Interviewer: How does a small protein grip a surface that mixes greasy side chains, charged groups and the exposed backbone of loops rich in glycine and proline? That is the problem at this site on pimeloyl-ACP methyl ester carboxylesterase from Novosphingobium.

The target is: MSEAETGLQRVGLDKWGKLPRPLAPLKGRKPEAPAWFDEAMALPVNEHRIAVDGAEIEALSWGDPKAPPVLLLHGSMAHARWWNPVAPLLSKDHHVIAMSFAGMGGSQWRDKYSTTQMAREAMGVAEALSMFDGPVKPVLISHSFGGKAASIVAGDHGEKFAGTVFVDSFILPGLEIGGNPPPYRHREYETIADAITRFRLSPDQPSGELYILDAIARGGIVKRHGAWTWCFDPDFFHKIEFENTWDEARRSLCPLAFIRGEHSPIATRADFALQRANMRSDSIFIEIPEAYHHIMVDQPLALTATLRAIIAFWSLPDAK

The starting minibinder, of 64 residues, is: SGKETTKEIQSKLSEKEIKKLAEELKKGEKGSKKIDKVAKKKGLNFNSLRFFLQIRLIIWIMNE

A model of the two together, with the target as the first chain:
């Protein structure tokens, strides 16, 4: 029974074509959360809006502004609040910033998007929030698609960072995709509950922590033009150019760490082997047991502990 | 360019084939082997096809 409740996060079991929508049974009600999550969500958060190349970029910050800085980058069709289970816990000893890329979250939309522009957004936020001004260099942490922007930052500006962490990122040679998506229907909802009951991760995974999924889904709903909608540009995939960032990661000017979920269909063990063979020899590779692609959703405490350990390691005098 | 890569994939695979391969992507390493076999047969870059399928999964969820 307990193993079934905690170990159901396996991709190969779902032969129904789709997993159930994890929040649908709750019908918009908030699930119970453990005390650690309720306490984390109650910590003070500062909200910032930062102009980068003509678009206002949303950023959230936790912790003492004079503490060692950490910058968190979300994945595709996500937002700064995907870091809710992690950022508050890191903020005990760090100044933690989570941002939303243009076109997503509370950030303004652009006429065009690119991985290069997203890297400029990360640098612009870091500069505006004085992350390079103190005695300790920031650590950059990225999830999934955000790792492509982090690769550019590491390759072009890595000397400003103590290290860069890729959480289940798709960092491989020959990755460039853009334009010509299938038709997209813009969804509008009468109530927040209508939207939340439809929420689904991509890629699908067995239900993770419902209280985390609920917080992420609610954090991604905005009122726009009189209706509730998901907080992303509906034309994002028509406007985006995903550049290949393999060479930027390979020439990184800072140490790198790669984290994968044990069951991730995105960052495979074969991908890790290729990355280990081609990235800086001091790179760290970690697998988190019982985790899928969205590690902050199914193993938030293990992810937090892993990130703390990596940051601490890079703080040692000889690690620099 | 990413637009050229997308156009190449779409010229060599039908939407039905793309959907079937996206389901294979969900299977991790095993699915990746099957996707790579198709990529080799069609003369497509292995990693580009995997990433394309990943984007398509995202778009399909956005349409739900």
């Amino acid at each position: 029974m307990s193993e079934a409740e905690t170990g159901l996060q396996r991709v190969g079991l779902d032969k129904w074509g789709k997993l159930p929508r994890p929040l649908a049974p709750l019908k918009g009600r908030k699930p119970e959360a453990p005390a650690w999550f309720d306490e984390a969500m109650a910590l003070p958060v500062n909200e910032h809006r930062i102009a980068v190349d003509g678009a206002e970029i949303e950023a959230l910050s936790w912790g003492d502004p004079k503490a060692p800085p950490v910058l968190l980058l979300h994945g595709s069709m996500a937002h700064a609040r995907w870091w809710n289970p992690v950022a508050p816990l890191l903020s005990k000893d760090h100044h933690v910033i989570a941002m939303s890329f243009a076109g997503m979250g509370g950030s303004q939309w652009r006429d065009k998007y690119s991985t290069t522009q997203m890297a400029r957004e990360a640098m612009g936020v870091a500069e505006a929030l004085s992350m390079f001004d103190g005695p300790v260099k920031p650590v950059l942490i990225s999830h999934s698609f955000g790792g492509k922007a982090a690769s550019i930052v590491a390759g072009d500006h890595g000397e400003k960072f103590a290290g860069t962490v890729f959480v289940d990122s798709f960092i491989l040679p020959g990755l460039e995709i853009g334009g010509n998506p299938p038709p997209y229907r813009h969804r509008e909802y009468e109530t927040i509950a209508d939207a939340i009951t439809r929420f689904r991760l991509s890629p699908d995974q067995p239900s993770g922590e419902l209280y985390i999924l609920d917080a992420i889904a609610r954090g991604g709903i905005v009122k726009r033009h009189g209706a509730w909608t998901w907080c992303f540009d509906p034309d994002f995939f028509h406007k985006i150019e995903f550049e290949n960032t393999w060479d930027e990661a390979r020439r990184s000017l800072c140490p790198l760490a790669f984290i994968r979920g044990e069951h991730s269909p995105i960052a495979t063990r074969a991908d890790f082997a290729l990355q280990r063979a081609n990235m800086r020899s001091d790179s760290i590779f970690i697998e988190i047991p019982e985790a899928y692609h969205h590690i902050m959703v199914d193993q938030p405490l293990a992810l937090t502990a892993t990130l703390r350990a990596i940051i601490a390691f890079w703080s040692l005098p000889d690690a620099k | 360019s990413g637009k050229e890569t997308t156009k190449e994939i779409q010229s060599k695979l039908s939407e039905k084939e793309i959907k079937k391969l996206a389901e294979e992507l969900k299977k991790g390493e095993k699915g990746s082997k099957k996707i790579d076999k198709v990529a080799k047969k069609k003369g497509l870059n292995f990693n580009s096809l995997r990433f394309f399928l990943q984007i398509r999964l995202i778009i399909w969820i956005m349409n739900e």

Designer: Every structure and binding effect we discuss is a computational prediction, not a measurement. The binder lays its fourth helix across the site, with further contacts from its first and third helices and its C-terminus. Each step alters the working design, meaning the best so far.

Interviewer: What does Met62Glu do in the binder's fourth helix?

Designer: It makes a poorer predicted binder. Methionine nestles among the target's Met77, Tyr184, Phe232 and Phe237. Glutamate keeps only Tyr184 of these, though its backbone bonds to target Arg187. A charge probably suits this oily patch badly, and methionine stays.

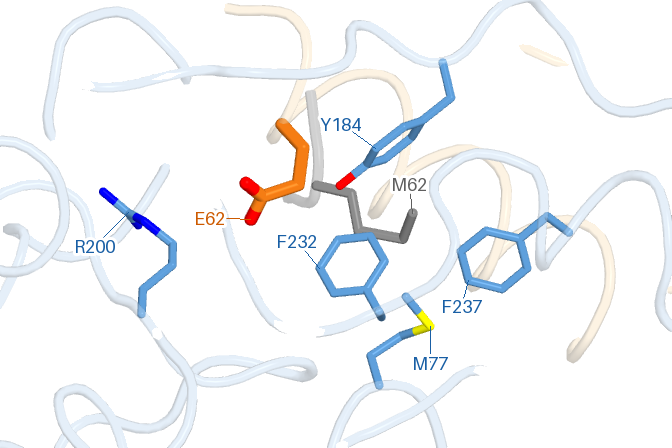
Met62Glu, with the old side chain gray, the new one orange, and target residues including Met77, Tyr184, Phe232 and Phe237 blue. In every panel, a dashed line is a polar contact in that particular model; the discussion ignores those that don't recur across predictions.

Interviewer: And Ile59Val, a turn earlier?

Designer: Predicted binding is about the same. Both side chains touch the target's Pro182 and Phe237, so the extra carbon seems to matter little. The working design keeps isoleucine.

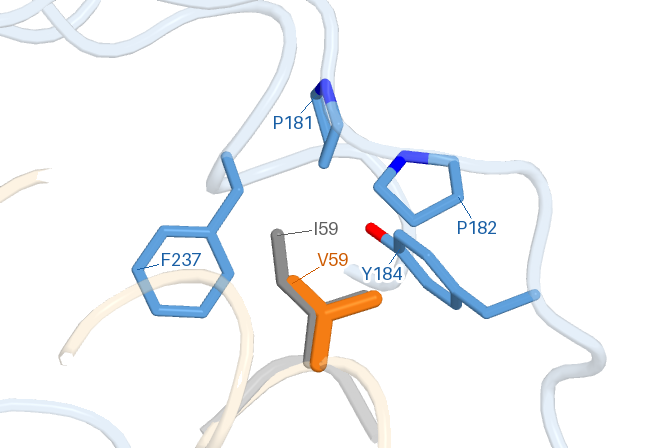
Ile59Val beside target Pro181, Pro182, Tyr184 and Phe237.

Interviewer: What about Arg50Val, toward the start of that helix?

Designer: The prediction hardly moves. Valine retains the contact with target Phe170 but gives up the salt bridge to Asp271. Binder Gln10 gains a hydrogen bond to target Asp271's distant counterpart across the interface, Asn180, which might compensate. Arginine remains.

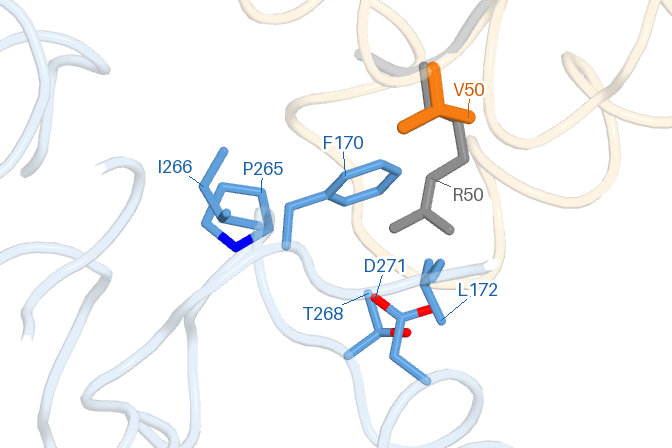
Arg50Val with target Phe170, Ile266 and Asp271.

Interviewer: Next door, how does Phe51Leu fare?

Designer: It brings a predicted gain and enters the working design. Leucine still meets the target's Phe170, Leu175 and Ile177, while exchanging Lys148 and Phe242 for Phe145. Binder Thr5 and Ser48 gain hydrogen bonds to target Glu176, and binder Ile55 reaches target Ile177. The smaller side chain may let that loop settle against the binder, outweighing some contacts lost farther along the helix.

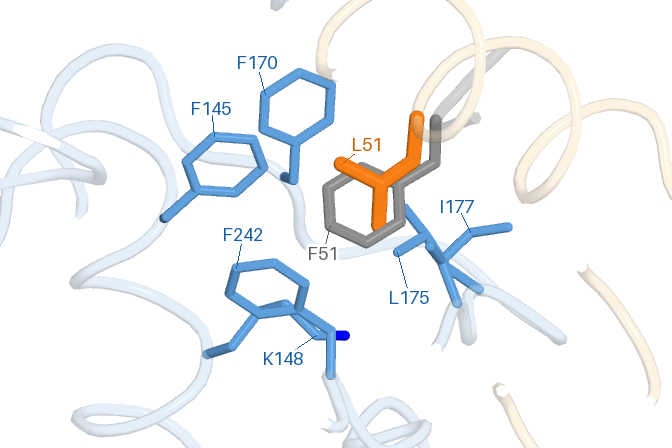
Phe51Leu among target Phe145, Phe170, Leu175 and Ile177.

Interviewer: What happens with Glu29Ile, in the third helix?

Designer: A large predicted loss, so glutamate stays. It hydrogen-bonds to the target's Thr268 and the backbone of Arg269 and Ala270, whereas isoleucine finds no lasting contact. Those target residues lie where a helix begins, and the free backbone NH groups at such places generally welcome a carboxylate.

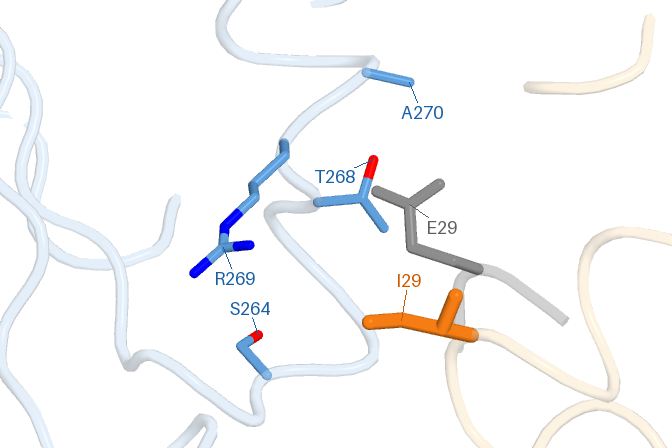
Glu29Ile near target Thr268, Arg269 and Ala270.

Interviewer: And Thr6Leu, in the first helix?

Designer: That variant is a poorer predicted binder and is set aside. Threonine's hydrogen bond to the backbone of target Gly178 gives way to leucine resting against Gly179 and Asn180. The bonds from binder Thr5 and Ser48 to target Glu176 also disappear. Added bulk apparently cannot replace the hydroxyl here.

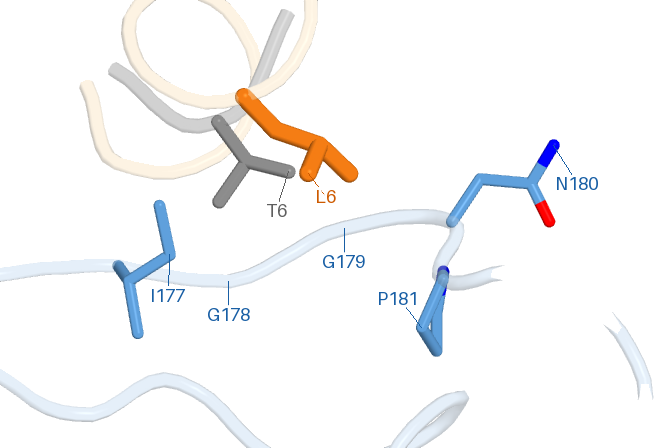
Thr6Leu beside target Gly178, Gly179 and Asn180.

Interviewer: How about Asn63Phe, at the end of the fourth helix?

Designer: The predicted loss is large. Asparagine hydrogen-bonds to the target backbone at Pro183 and Arg185, and its own backbone bonds to Arg187. Phenylalanine preserves only the contact with target Tyr184, and the binder shifts position. The amide probably helps locate this end of the helix, and it is retained.

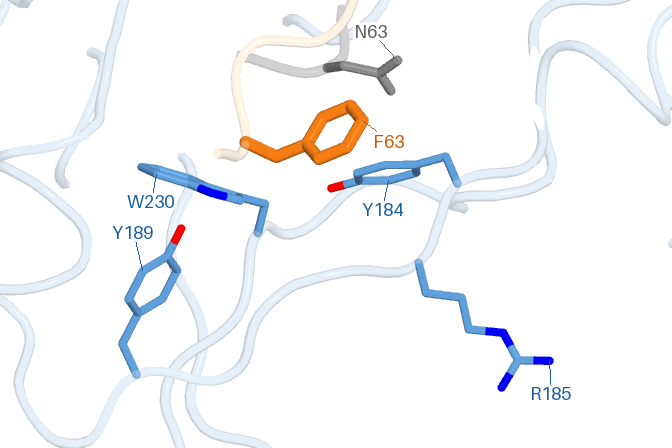
Asn63Phe near target Tyr184 and Arg185, with the old binder laid onto the new pose.

Interviewer: What does Ile59Val do now that the binder carries Leu51?

Designer: Again, there is no appreciable predicted change. Here isoleucine touches the target's Pro181, Pro182, Tyr184 and Phe237. Valine reaches just Pro182 and Phe237, while binder Met62 regains target Met77. The position seems to tolerate trimming, but isoleucine stays.

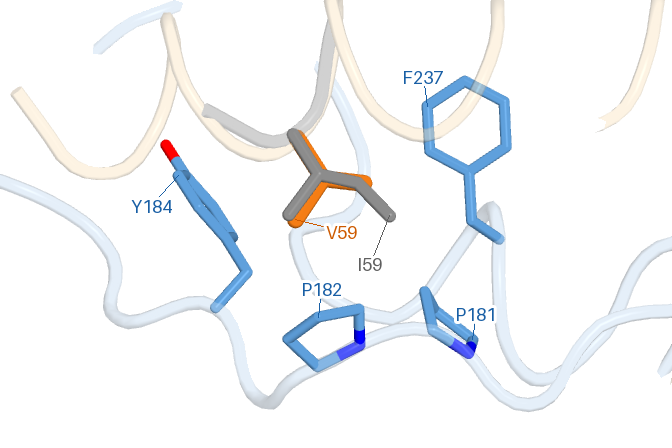
Ile59Val with target Pro181, Pro182, Tyr184 and Phe237.

Interviewer: What comes of Gly2Lys, at the start of the first helix?

Designer: A predicted loss, so it is not kept. Lysine preserves glycine's backbone bond with target Gly178, swaps the backbone bond to Glu241 for a salt bridge, and adds contacts with Glu176, Ile177 and Phe242. Those local contacts don't explain the result. The cost may lie elsewhere, since binder Thr5, Glu29 and Asn47 each lose an interaction.

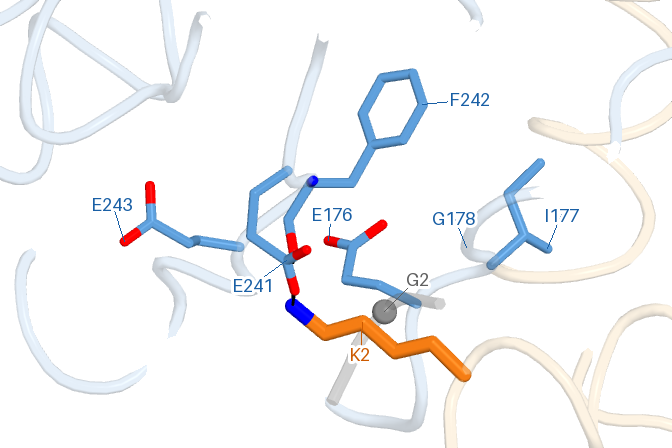
Gly2Lys among target Glu176, Gly178, Glu241 and Phe242.

Interviewer: And Gly2Thr at the same position?

Designer: It is a far poorer predicted binder than the working design. Threonine leans on target Glu176 and Ile177, but the backbone bonds to Gly178 and Glu241 vanish, and binder Glu29 loses bonds to target Thr268 and Ala270. Both replacements suggest that a side chain here disturbs the binder's seating, perhaps more when it branches beside the backbone. Glycine stays.

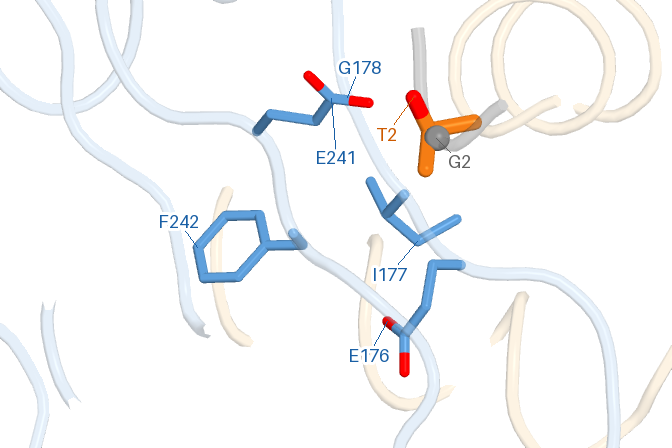
Gly2Thr beside target Glu176, Ile177, Gly178 and Glu241.

Interviewer: What about Glu64Asp, at the binder's C-terminus?

Designer: Predicted binding stays level. Either acid forms salt bridges with target Arg21 and Arg200, and bonds through its backbone to Arg187 and Arg198. In this basic patch, the exact reach seems unimportant. Glutamate is carried forward.

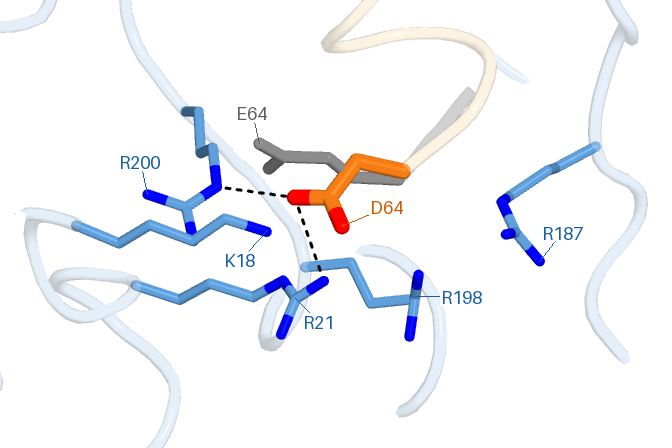
Glu64Asp among target Lys18, Arg21, Arg187, Arg198 and Arg200.

Interviewer: The next step combines Ser48Thr, Gln54His and Arg56Trp in the fourth helix. What follows?

Designer: Together they give a better predicted binder, which becomes the working design. Binder Ser48 bonds to the target backbone at Gly174 and Glu176 and touches Ile177; threonine instead bonds to and rests against Leu175. Histidine keeps glutamine's contact with target Ile266 but drops Phe170 and the bond to Ser202. Where arginine meets only target Pro182, tryptophan spreads over Asn180, Pro181 and Pro182. Aromatic rings often sit well on prolines, but no replacement is isolated, so none can take the credit.

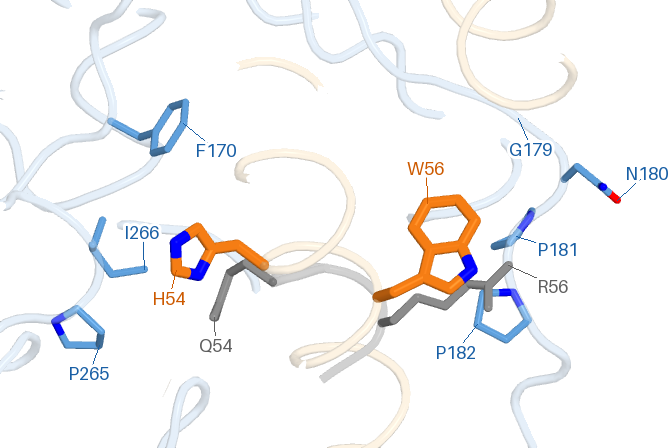
Gln54His and Arg56Trp with target Phe170, Asn180, Pro181, Pro182 and Ile266.

Interviewer: What of Thr5Val in the first helix, together with His54Tyr and Met62Leu in the fourth?

Designer: The prediction is essentially unchanged, and none is adopted. Valine keeps threonine's contacts with target Leu175 and Ile177 but loses the bond to Glu176's backbone. Tyrosine reaches beyond target Ile266 to Phe145 and Pro203, and hydrogen-bonds to Ser144 and His293. Leucine touches the same hydrophobic cluster as methionine. Gains and losses may cancel, but this step cannot separate them.

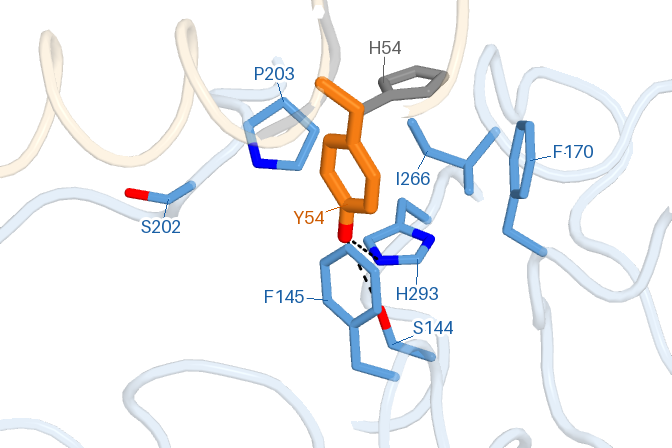
His54Tyr among target Ser144, Phe145, Pro203, Ile266 and His293.

Interviewer: And Arg50Val on this working design?

Designer: Now it causes a large predicted loss, so arginine stays. Here arginine lies against target Phe170, pairs with Asp271 and also bonds to the backbone of Ile266. Valine holds no steady contact, even with Phe170, and binder Trp60 loses target Pro182. The intervening replacements may have seated the helix so that it depends more on arginine's reach. A neutral replacement need not stay neutral once its neighbours change.

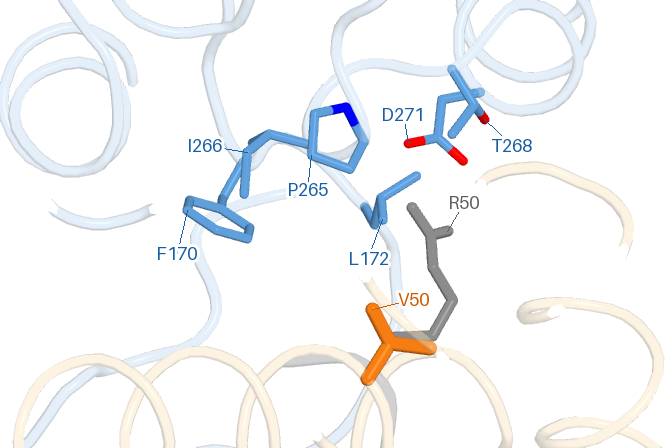
Arg50Val near target Phe170, Ile266 and Asp271.

Interviewer: Which design is best overall?

Designer: The one carrying Ser48Thr, Phe51Leu, Gln54His and Arg56Trp. It is a far better predicted binder than the start, and its interface is modelled with confidence.

Its sequence is: SGKETTKEIQSKLSEKEIKKLAEELKKGEKGSKKIDKVAKKKGLNFNTLRLFLHIWLIIWIMNE

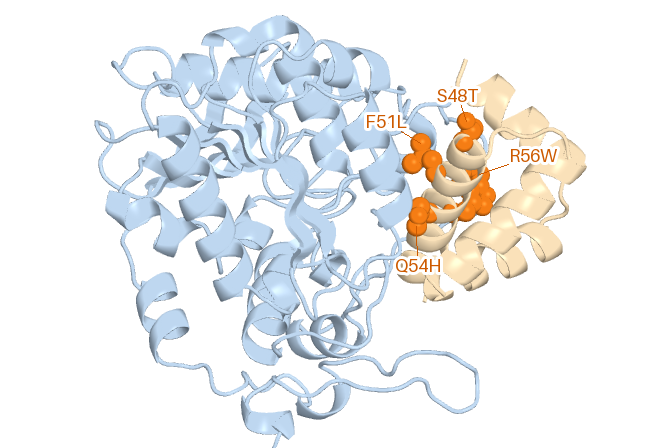
The whole final complex, with the target pale blue, the binder pale orange and the side chains that differ from the start as orange spheres.

Interviewer: So what does this target want from a binder?

Designer: The predictions favor a hydrophobic helix face held in place by polar contacts. On the binder, that means leucine over phenylalanine at 51, with Ile55, Ile58, Ile59 and Met62 gathered around target Phe237. Valine is tolerated at 59, and Thr48, His54 and Trp56 are favored as a set.

Around that face, they favor binder residues that hydrogen-bond to the target's backbone: tiny Gly2, the hydroxyl of Thr6, the carboxylate of Glu29 and the amide of Asn63. Arg50 complements target Asp271, and either acid at 64 suits the basic patch. They argue against a negative charge at 62, added bulk at 2, valine at 50 in this design, and trading the hydrogen bonds at 6, 29 or 63 for greasy side chains.